# Substitutions in a Minibinder Against a Sebaldella Acetyltransferase

The target is the [ribosomal protein bS18]-alanine N-acetyltransferase from Sebaldella.

Target sequence: MEVLISEKIKDYDNIIKIHNLYFDNKWQPNDIENMNRTENYGFIVIKKDNEIAAYLISYDTLDSIDLFEIAVDSSYHGQGMGTILLKTLSEKNRNRDIFLEVSEDNEKALLLYKKNNFKQISLRKNYYKDNKSAIIMVRKYDN

Starting binder, the first incumbent: RSSSSNPLEEDELEIYIAGLVRHGVDDPEELLEIVAEEFDLDDPELFEFFLEVLESYGFDVSDLR

Backbone model:
Amino acid sequence: MEVLISEKIKDYDNIIKIHNLYFDNKWQPNDIENMNRTENYGFIVIKKDNEIAAYLISYDTLDSIDLFEIAVDSSYHGQGMGTILLKTLSEKNRNRDIFLEVSEDNEKALLLYKKNNFKQISLRKNYYKDNKSAIIMVRKYDN
Amino acid sequence: RSSSSNPLEEDELEIYIAGLVRHGVDDPEELLEIVAEEFDLDDPELFEFFLEVLESYGFDVSDLR
Repeated sequence: MEVLISEKIKDYDNIIKIHNLYFDNKWQPNDIENMNRTENYGFIVIKKDNEIAAYLISYDTLDSIDLFEIAVDSSYHGQGMGTILLKTLSEKNRNRDIFLEVSEDNEKALLLYKKNNFKQISLRKNYYKDNKSAIIMVRKYDN
Repeated sequence: RSSSSNPLEEDELEIYIAGLVRHGVDDPEELLEIVAEEFDLDDPELFEFFLEVLESYGFDVSDLR
């Protein structure tokens, strides 16, 4: 198992495949290529068996970090990969806060974030088309 | 250590507010509640700085004074 950190991702077919299995807004190669052209995106990737098993995409706002997307291939669930991704992001950004938004009905992600020092700070009601709320969470940096 | 109004704390407060606003927190009373959990806004200098930051985003802070 290998953890890779980069500002650009070349072997992104597996990322697109994982994304398109779990999210309604489908990606094509150009979506990743646009992220690669943007200096602010960051990628943390876990490789296992010569394939991408999990990934995290971040956005550097220069003041703080936004967690843009995190996903683990279902074949690799239950191996702590979400925690490895979040710990890696936190270690890279010890001196900055990390913000995220997550659907209130995504219980697995909420538990993962809470275990990794994210706390709910606000709720945006009726954020999604199905009237579900987005929970805003932050991981405060250590001083 | 000196008062809660030091330059590093003011920078940290401003950055935290920027993140909250970026994620859609736009009610001054809610911003006060959230920020007060992380910063000592009983300090009048830091509280005034907090209000100034909110005003810089165009928020009406008259109900917080």

Every structure and every change in binding described here is computed; none has been measured.

1. In binder helix 1, L20 packs on target residue I121. The first mutant carries one substitution, L20W. Is it a stronger or weaker binder than the incumbent? Weaker, and by a large margin, according to the prediction. The model no longer settles on a clear placement for the binder, so W20 has no contacts that can be trusted. A likely reason is size: tryptophan is much bulkier than leucine and may not fit here. The incumbent stays.

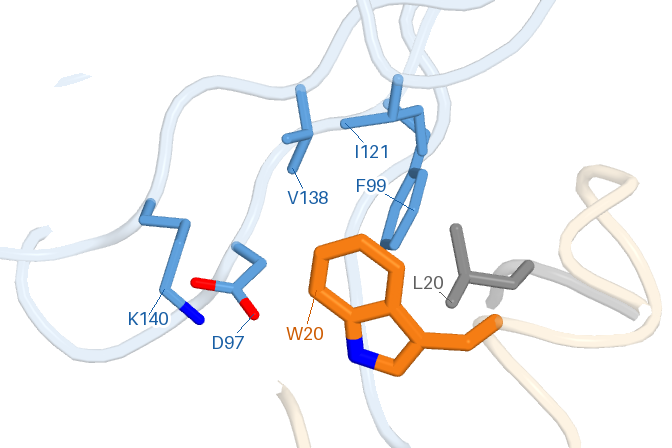
L20W, with the old side chain in gray, the new one in orange and target residues including F99, I121 and V138 in blue. Dashes in these pictures mark polar contacts in a single prediction; some don't hold up in repeat predictions, and the text doesn't count them.

2. The next mutant pairs V25Y with E38H. V25, in the loop after helix 1, makes only slight contact with target S122. E38, in helix 2, forms a salt bridge with target K119 and packs on target K140. Suppose someone swapped in both substitutions. Would that be an upgrade for binding? No, a large downgrade is predicted, again without a dependable pose. Histidine is mostly uncharged at neutral pH, so losing a negative charge beside two lysines may contribute, but the pair doesn't show which substitution matters more. The incumbent is unchanged.

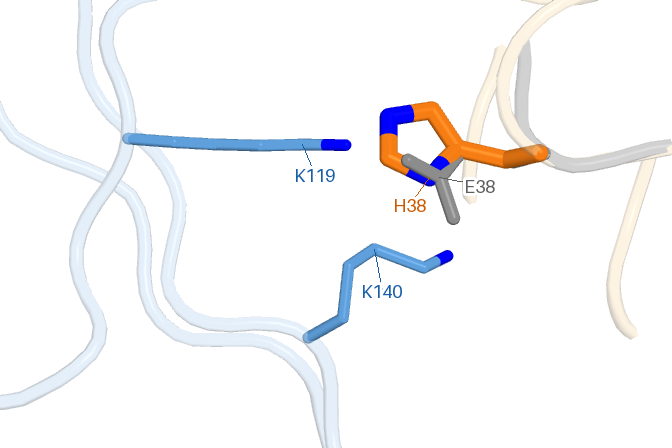
E38H, the variant laid onto the earlier design's pose, near target residues K119 and K140.

3. Consider E9D together with G19R, both in helix 1. E9 has no steady contact with the target, while G19 just grazes target F99. Would the two substitutions tighten or loosen the grip on the target? Loosen it, and greatly, by the model's estimate. The binder's placement becomes uncertain, so no new contacts can be read. Arginine is far larger than glycine, and crowding at position 19 is a plausible cause, though E9D was changed at the same time. Neither substitution is kept.

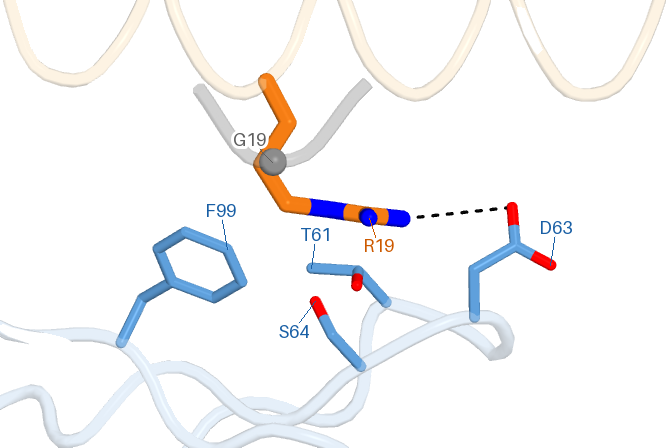
G19R, with target residues T61, D63, S64 and F99.

4. R22, also in helix 1, packs on target T61, hydrogen-bonds to target S64 and forms a salt bridge with target D66. I need a binder at least as good as the incumbent. Does the R22L mutant clear that bar? No, it is expected to fall far short, and the model finds no reliable pose. Leucine has neither a charge to pair with D66 nor a polar group to bond with S64, which probably explains much of the loss. R22 remains.

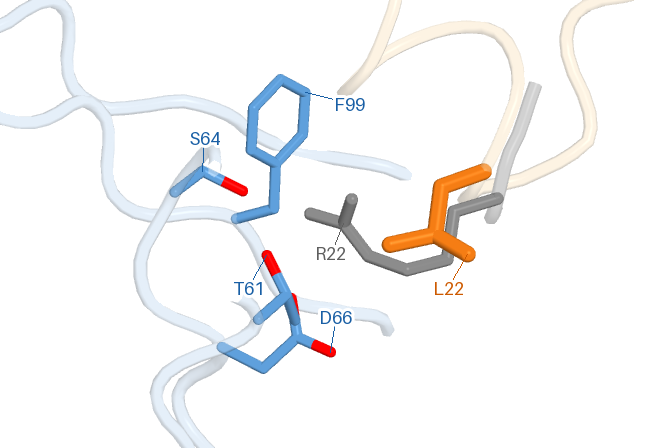
R22L, with target residues T61, S64, D66 and F99.

5. This mutant combines H23F and E30K. H23, near the end of helix 1, hydrogen-bonds to target D66 and E101 and packs on target F99, E101 and I136. E30, in helix 2, hydrogen-bonds to target S122. Does the pair reduce binding to the target? Yes, the predicted reduction is large, and the pose is too uncertain to interpret. Phenylalanine is aromatic like histidine but cannot form its hydrogen bonds, a likely handicap beside two acids. How much E30K adds cannot be separated. The incumbent holds its place.

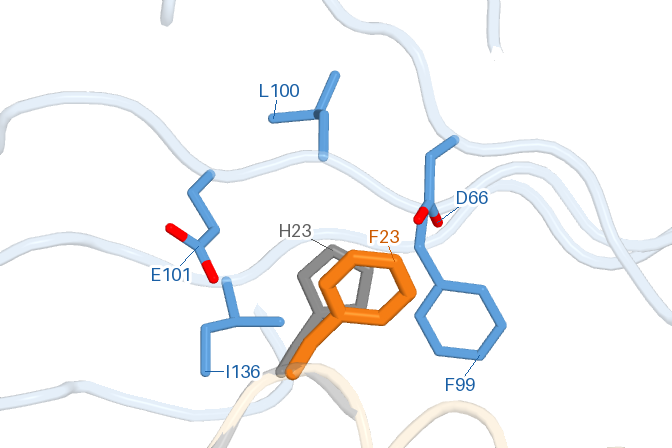
H23F, the variant laid onto the earlier design's pose, near target residues D66, F99, E101 and I136.

6. G19R returns, now with E38R. G19 still only brushes target F99, and E38 still bridges to target K119 and packs on target K140. Is the double mutant expected to be affinity-enhancing or affinity-reducing? Expected to be strongly reducing, with no trustworthy arrangement at the interface. Arginine at position 38 would put a positive charge near two lysines, so repulsion is a reasonable suspicion, alongside the bulk added at position 19. Neither substitution is carried forward.

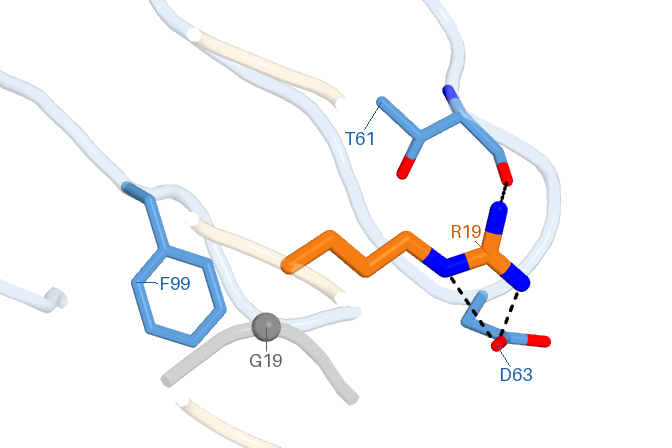
G19R, with target residues T61, D63 and F99.

7. Now H23F is paired with I34L. H23 has the same hydrogen bonds to target D66 and E101, and the same packing, as before. I34, in helix 2, packs on target I121. Is this mutant a stronger or weaker binder than the incumbent? Much weaker, the prediction says, with the binding mode left unresolved. Losing histidine's hydrogen bonds is again the simpler suspect, since I34L exchanges one greasy side chain for another of equal size, but the pair does not prove it. The incumbent survives.

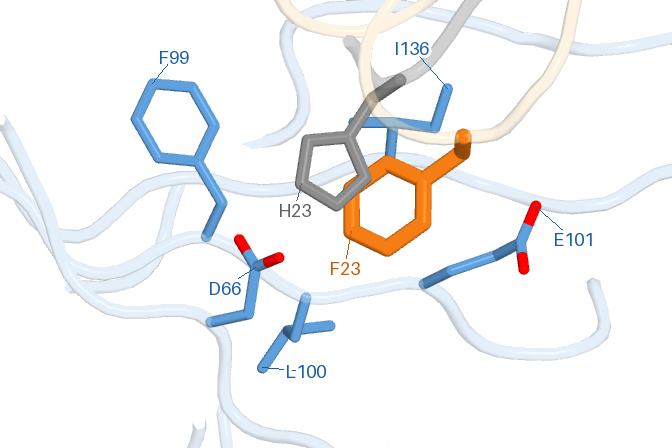
H23F, with target residues D66, F99, L100, E101 and I136.

8. V25 in the loop makes a slight contact with target S122. Suppose someone swapped in V25I alone. Would that be an upgrade for binding? Yes, a plain upgrade is predicted. I25 now packs on S122, while L20 loses its packing on target I121. The slightly longer side chain probably reaches S122 better, and that seems to outweigh the loss. V25I is carried forward, and its mutant becomes the incumbent.

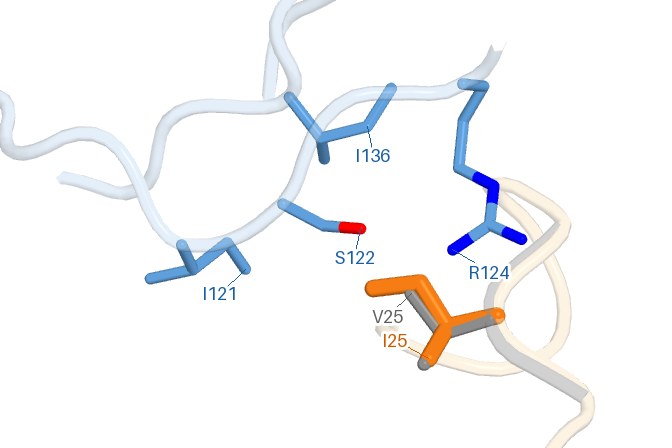
V25I, with target residues I121, S122, R124 and I136.

9. With I25 in place, E30 hydrogen-bonds to target S122 and also forms a salt bridge with target R124. G19 still barely meets target F99. Would G19L plus E30I tighten or loosen the grip on the target? Loosen it, with a large predicted loss and no settled pose. Isoleucine cannot replace E30's charge or its hydrogen bond, and leucine adds bulk at position 19; either could be responsible. The I25 design remains the incumbent.

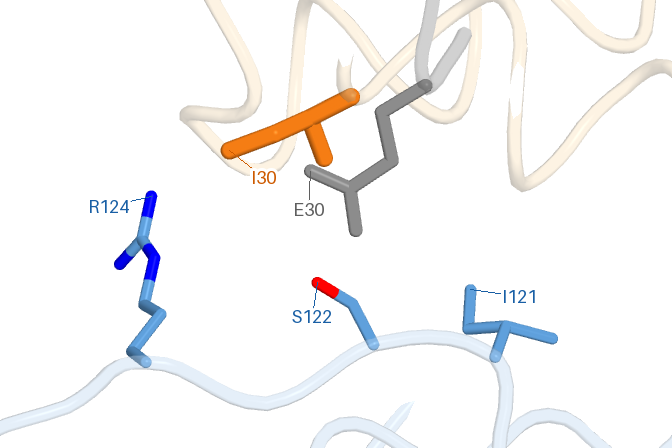
E30I, with target residues I121, S122 and R124.

10. Two helix 1 positions change together in E12S and I15N. E12 hydrogen-bonds to target Y141, and I15 packs on target D63. I need a binder at least as good as the incumbent. Does this mutant clear that bar? Yes, and it is predicted to surpass it plainly. S12 keeps only light contact with target K140 and Y141, while N15 still packs on D63. Elsewhere in the binder, Y16 gains packing on target V138, A18 on D63 and L20 on target F99. Polar asparagine may suit charged D63 better than isoleucine does, though the credit cannot be divided. Both substitutions are kept in the new incumbent.

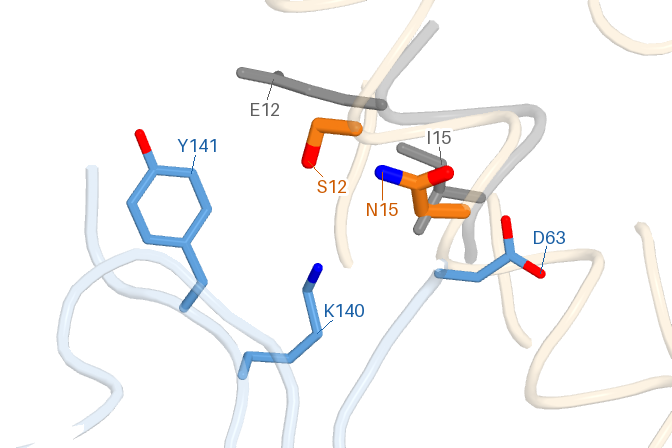
E12S and I15N, with target residues D63, K140 and Y141.

11. Here H23W comes with E38Q. H23 hydrogen-bonds to target D66 and E101 and packs on target F99, E101 and I136; E38 bridges to target K119 and packs on target K140. Does the pair reduce binding to the target? Yes, by a large predicted amount, although this time the pose is readable. W23 keeps the bond to D66 and packs more widely, reaching target L100, but loses the bond to E101. Q38 still packs on K140 without the salt bridge, and F39 gains packing there. The lost polar contacts probably cost more than the added packing returns. The incumbent stands.

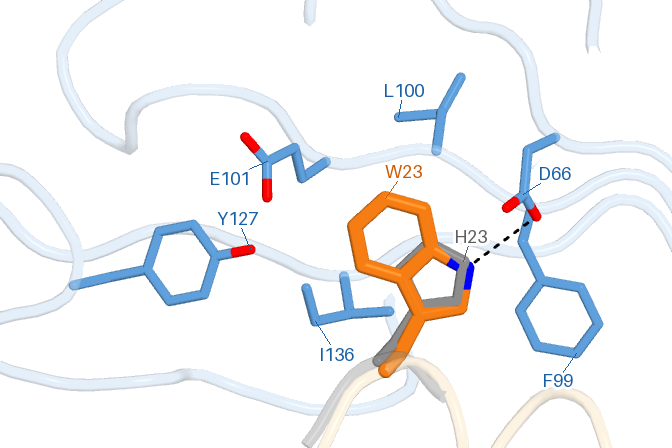
H23W, with target residues D66, F99, L100, E101 and I136.

12. G19 lies close to target S64 and F99 but barely touches either. Is G19S, a small substitution made alone, expected to be affinity-enhancing or affinity-reducing? Expected to be reducing, plainly though not drastically. S19 actually gains a hydrogen bond to S64 and packs on F99, while Y16 loses its packing on target V138. That lost contact may matter, but the contacts alone do not fully explain the result. Glycine is retained.

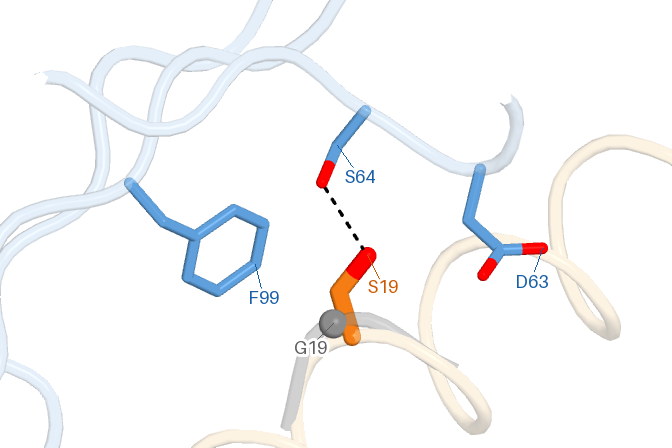
G19S, with target residues D63, S64 and F99.

13. R22L is tried again, now in the improved incumbent, where R22 hydrogen-bonds to target T61 and S64, packs on T61 and bridges to target D66. Is the mutant a stronger or weaker binder than the incumbent? Weaker, with another large predicted drop. L22 keeps only its packing on T61. With the pose now legible, the likely cause is clearer: the charge and hydrogen bonds are gone, and greasy contact does not make up for them. R22 stays.

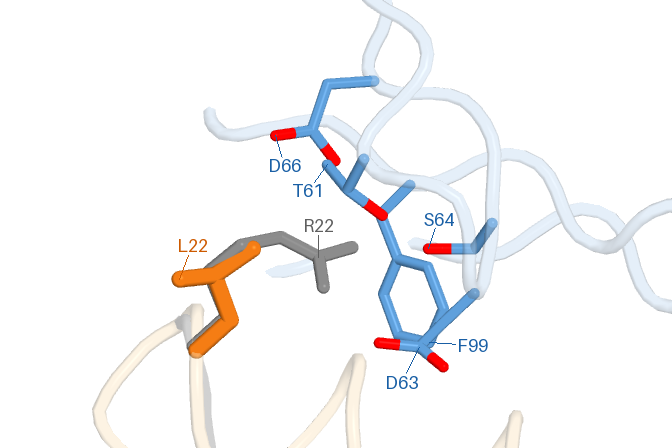
R22L in the later design, with target residues T61, S64, D66 and F99.

14. Y16, in helix 1, packs on target F99, V138 and K140. E38 bridges to target K119 and packs on K140. Suppose someone swapped in Y16F and E38F together. Would that be an upgrade for binding? Yes, a plain one by prediction. F16 keeps all three of the tyrosine's contacts, and F38 gives up the salt bridge to pack on K119, I121 and K140. S12 also gains a hydrogen bond to K140, and F39 packs there. Phenylalanine at 38 can lie against both I121 and the carbon-rich stretches of the lysines, a probable advantage, though the two changes are not separated. Both carry forward into a new incumbent.

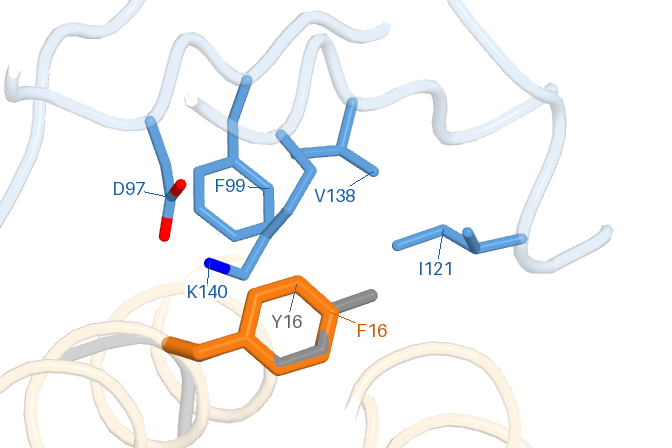
Y16F, with target residues F99, I121, V138 and K140.

15. S3, in the loop at the start of the binder, and E14, in helix 1, have no steady contact with the target. Would S3N with E14K tighten or loosen the grip? Neither, likely; predicted binding is about the same. N3 and K14 make no steady contact either, which fits the flat result. The incumbent is kept.

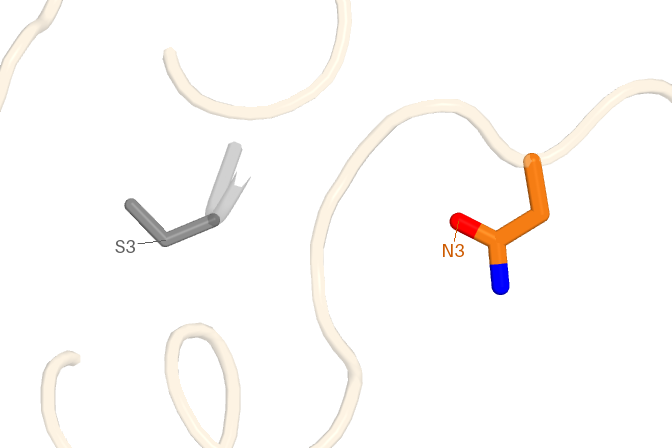
S3N, the old binder laid onto the new pose, with no target residue close enough to be drawn.

16. N15, introduced earlier, packs on target D63. I need a binder at least as good as the incumbent. Does N15H clear that bar? Yes, it is predicted to match it, without a gain. H15 also packs on D63, so one polar side chain appears to serve about as well as the other. The incumbent keeps N15.

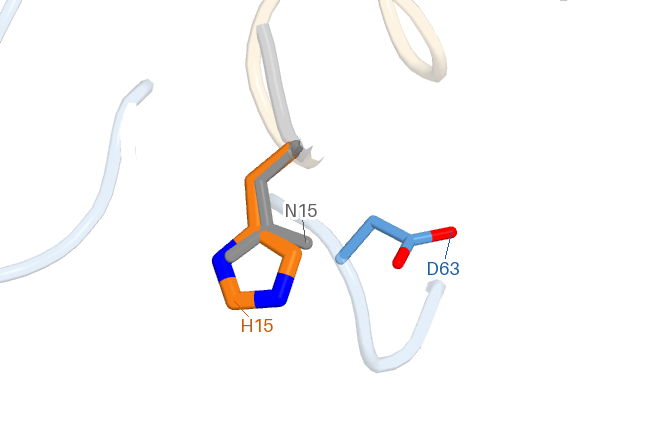
N15H, with target residue D63.

The overall best is therefore the mutant from question 14, which carries V25I, E12S, I15N, Y16F and E38F and is predicted to bind far better than the starting design.

Final binder: RSSSSNPLEEDSLENFIAGLVRHGIDDPEELLEIVAEFFDLDDPELFEFFLEVLESYGFDVSDLR

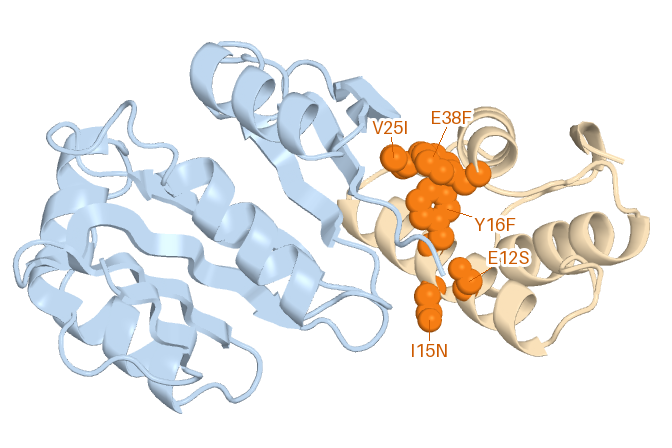
The whole final complex, target in pale blue and binder in pale orange, with the side chains that differ from the start as orange spheres.

What does this target want from a binder? The predictions favor a polar anchor at the end of helix 1. R22 answers target D66, T61 and S64, and leucine fails there both times it is tried alone. H23 bonds to D66 and E101; phenylalanine and tryptophan both accompany large losses, though always beside another substitution. Beside these anchors, position 19 favors glycine: serine alone is worse, and the larger residues fare badly in pairs. Position 20 favors leucine over tryptophan.

Greasy side chains suit other spots: isoleucine at 25 against S122, and, as a pair, phenylalanine at 16 against F99, V138 and K140 and at 38 against K119, I121 and K140. Histidine, arginine and glutamine at 38 all appear in losing pairs, so losing the acid there seems worthwhile only when good packing replaces it. E30 is best left acidic near S122 and R124, a more tentative lesson because its replacements were never tested alone. Position 15 accepts asparagine or histidine against D63. Above all, avoid trading the polar contacts at D66 and E101 for grease, or crowding the helix at 19 and 20.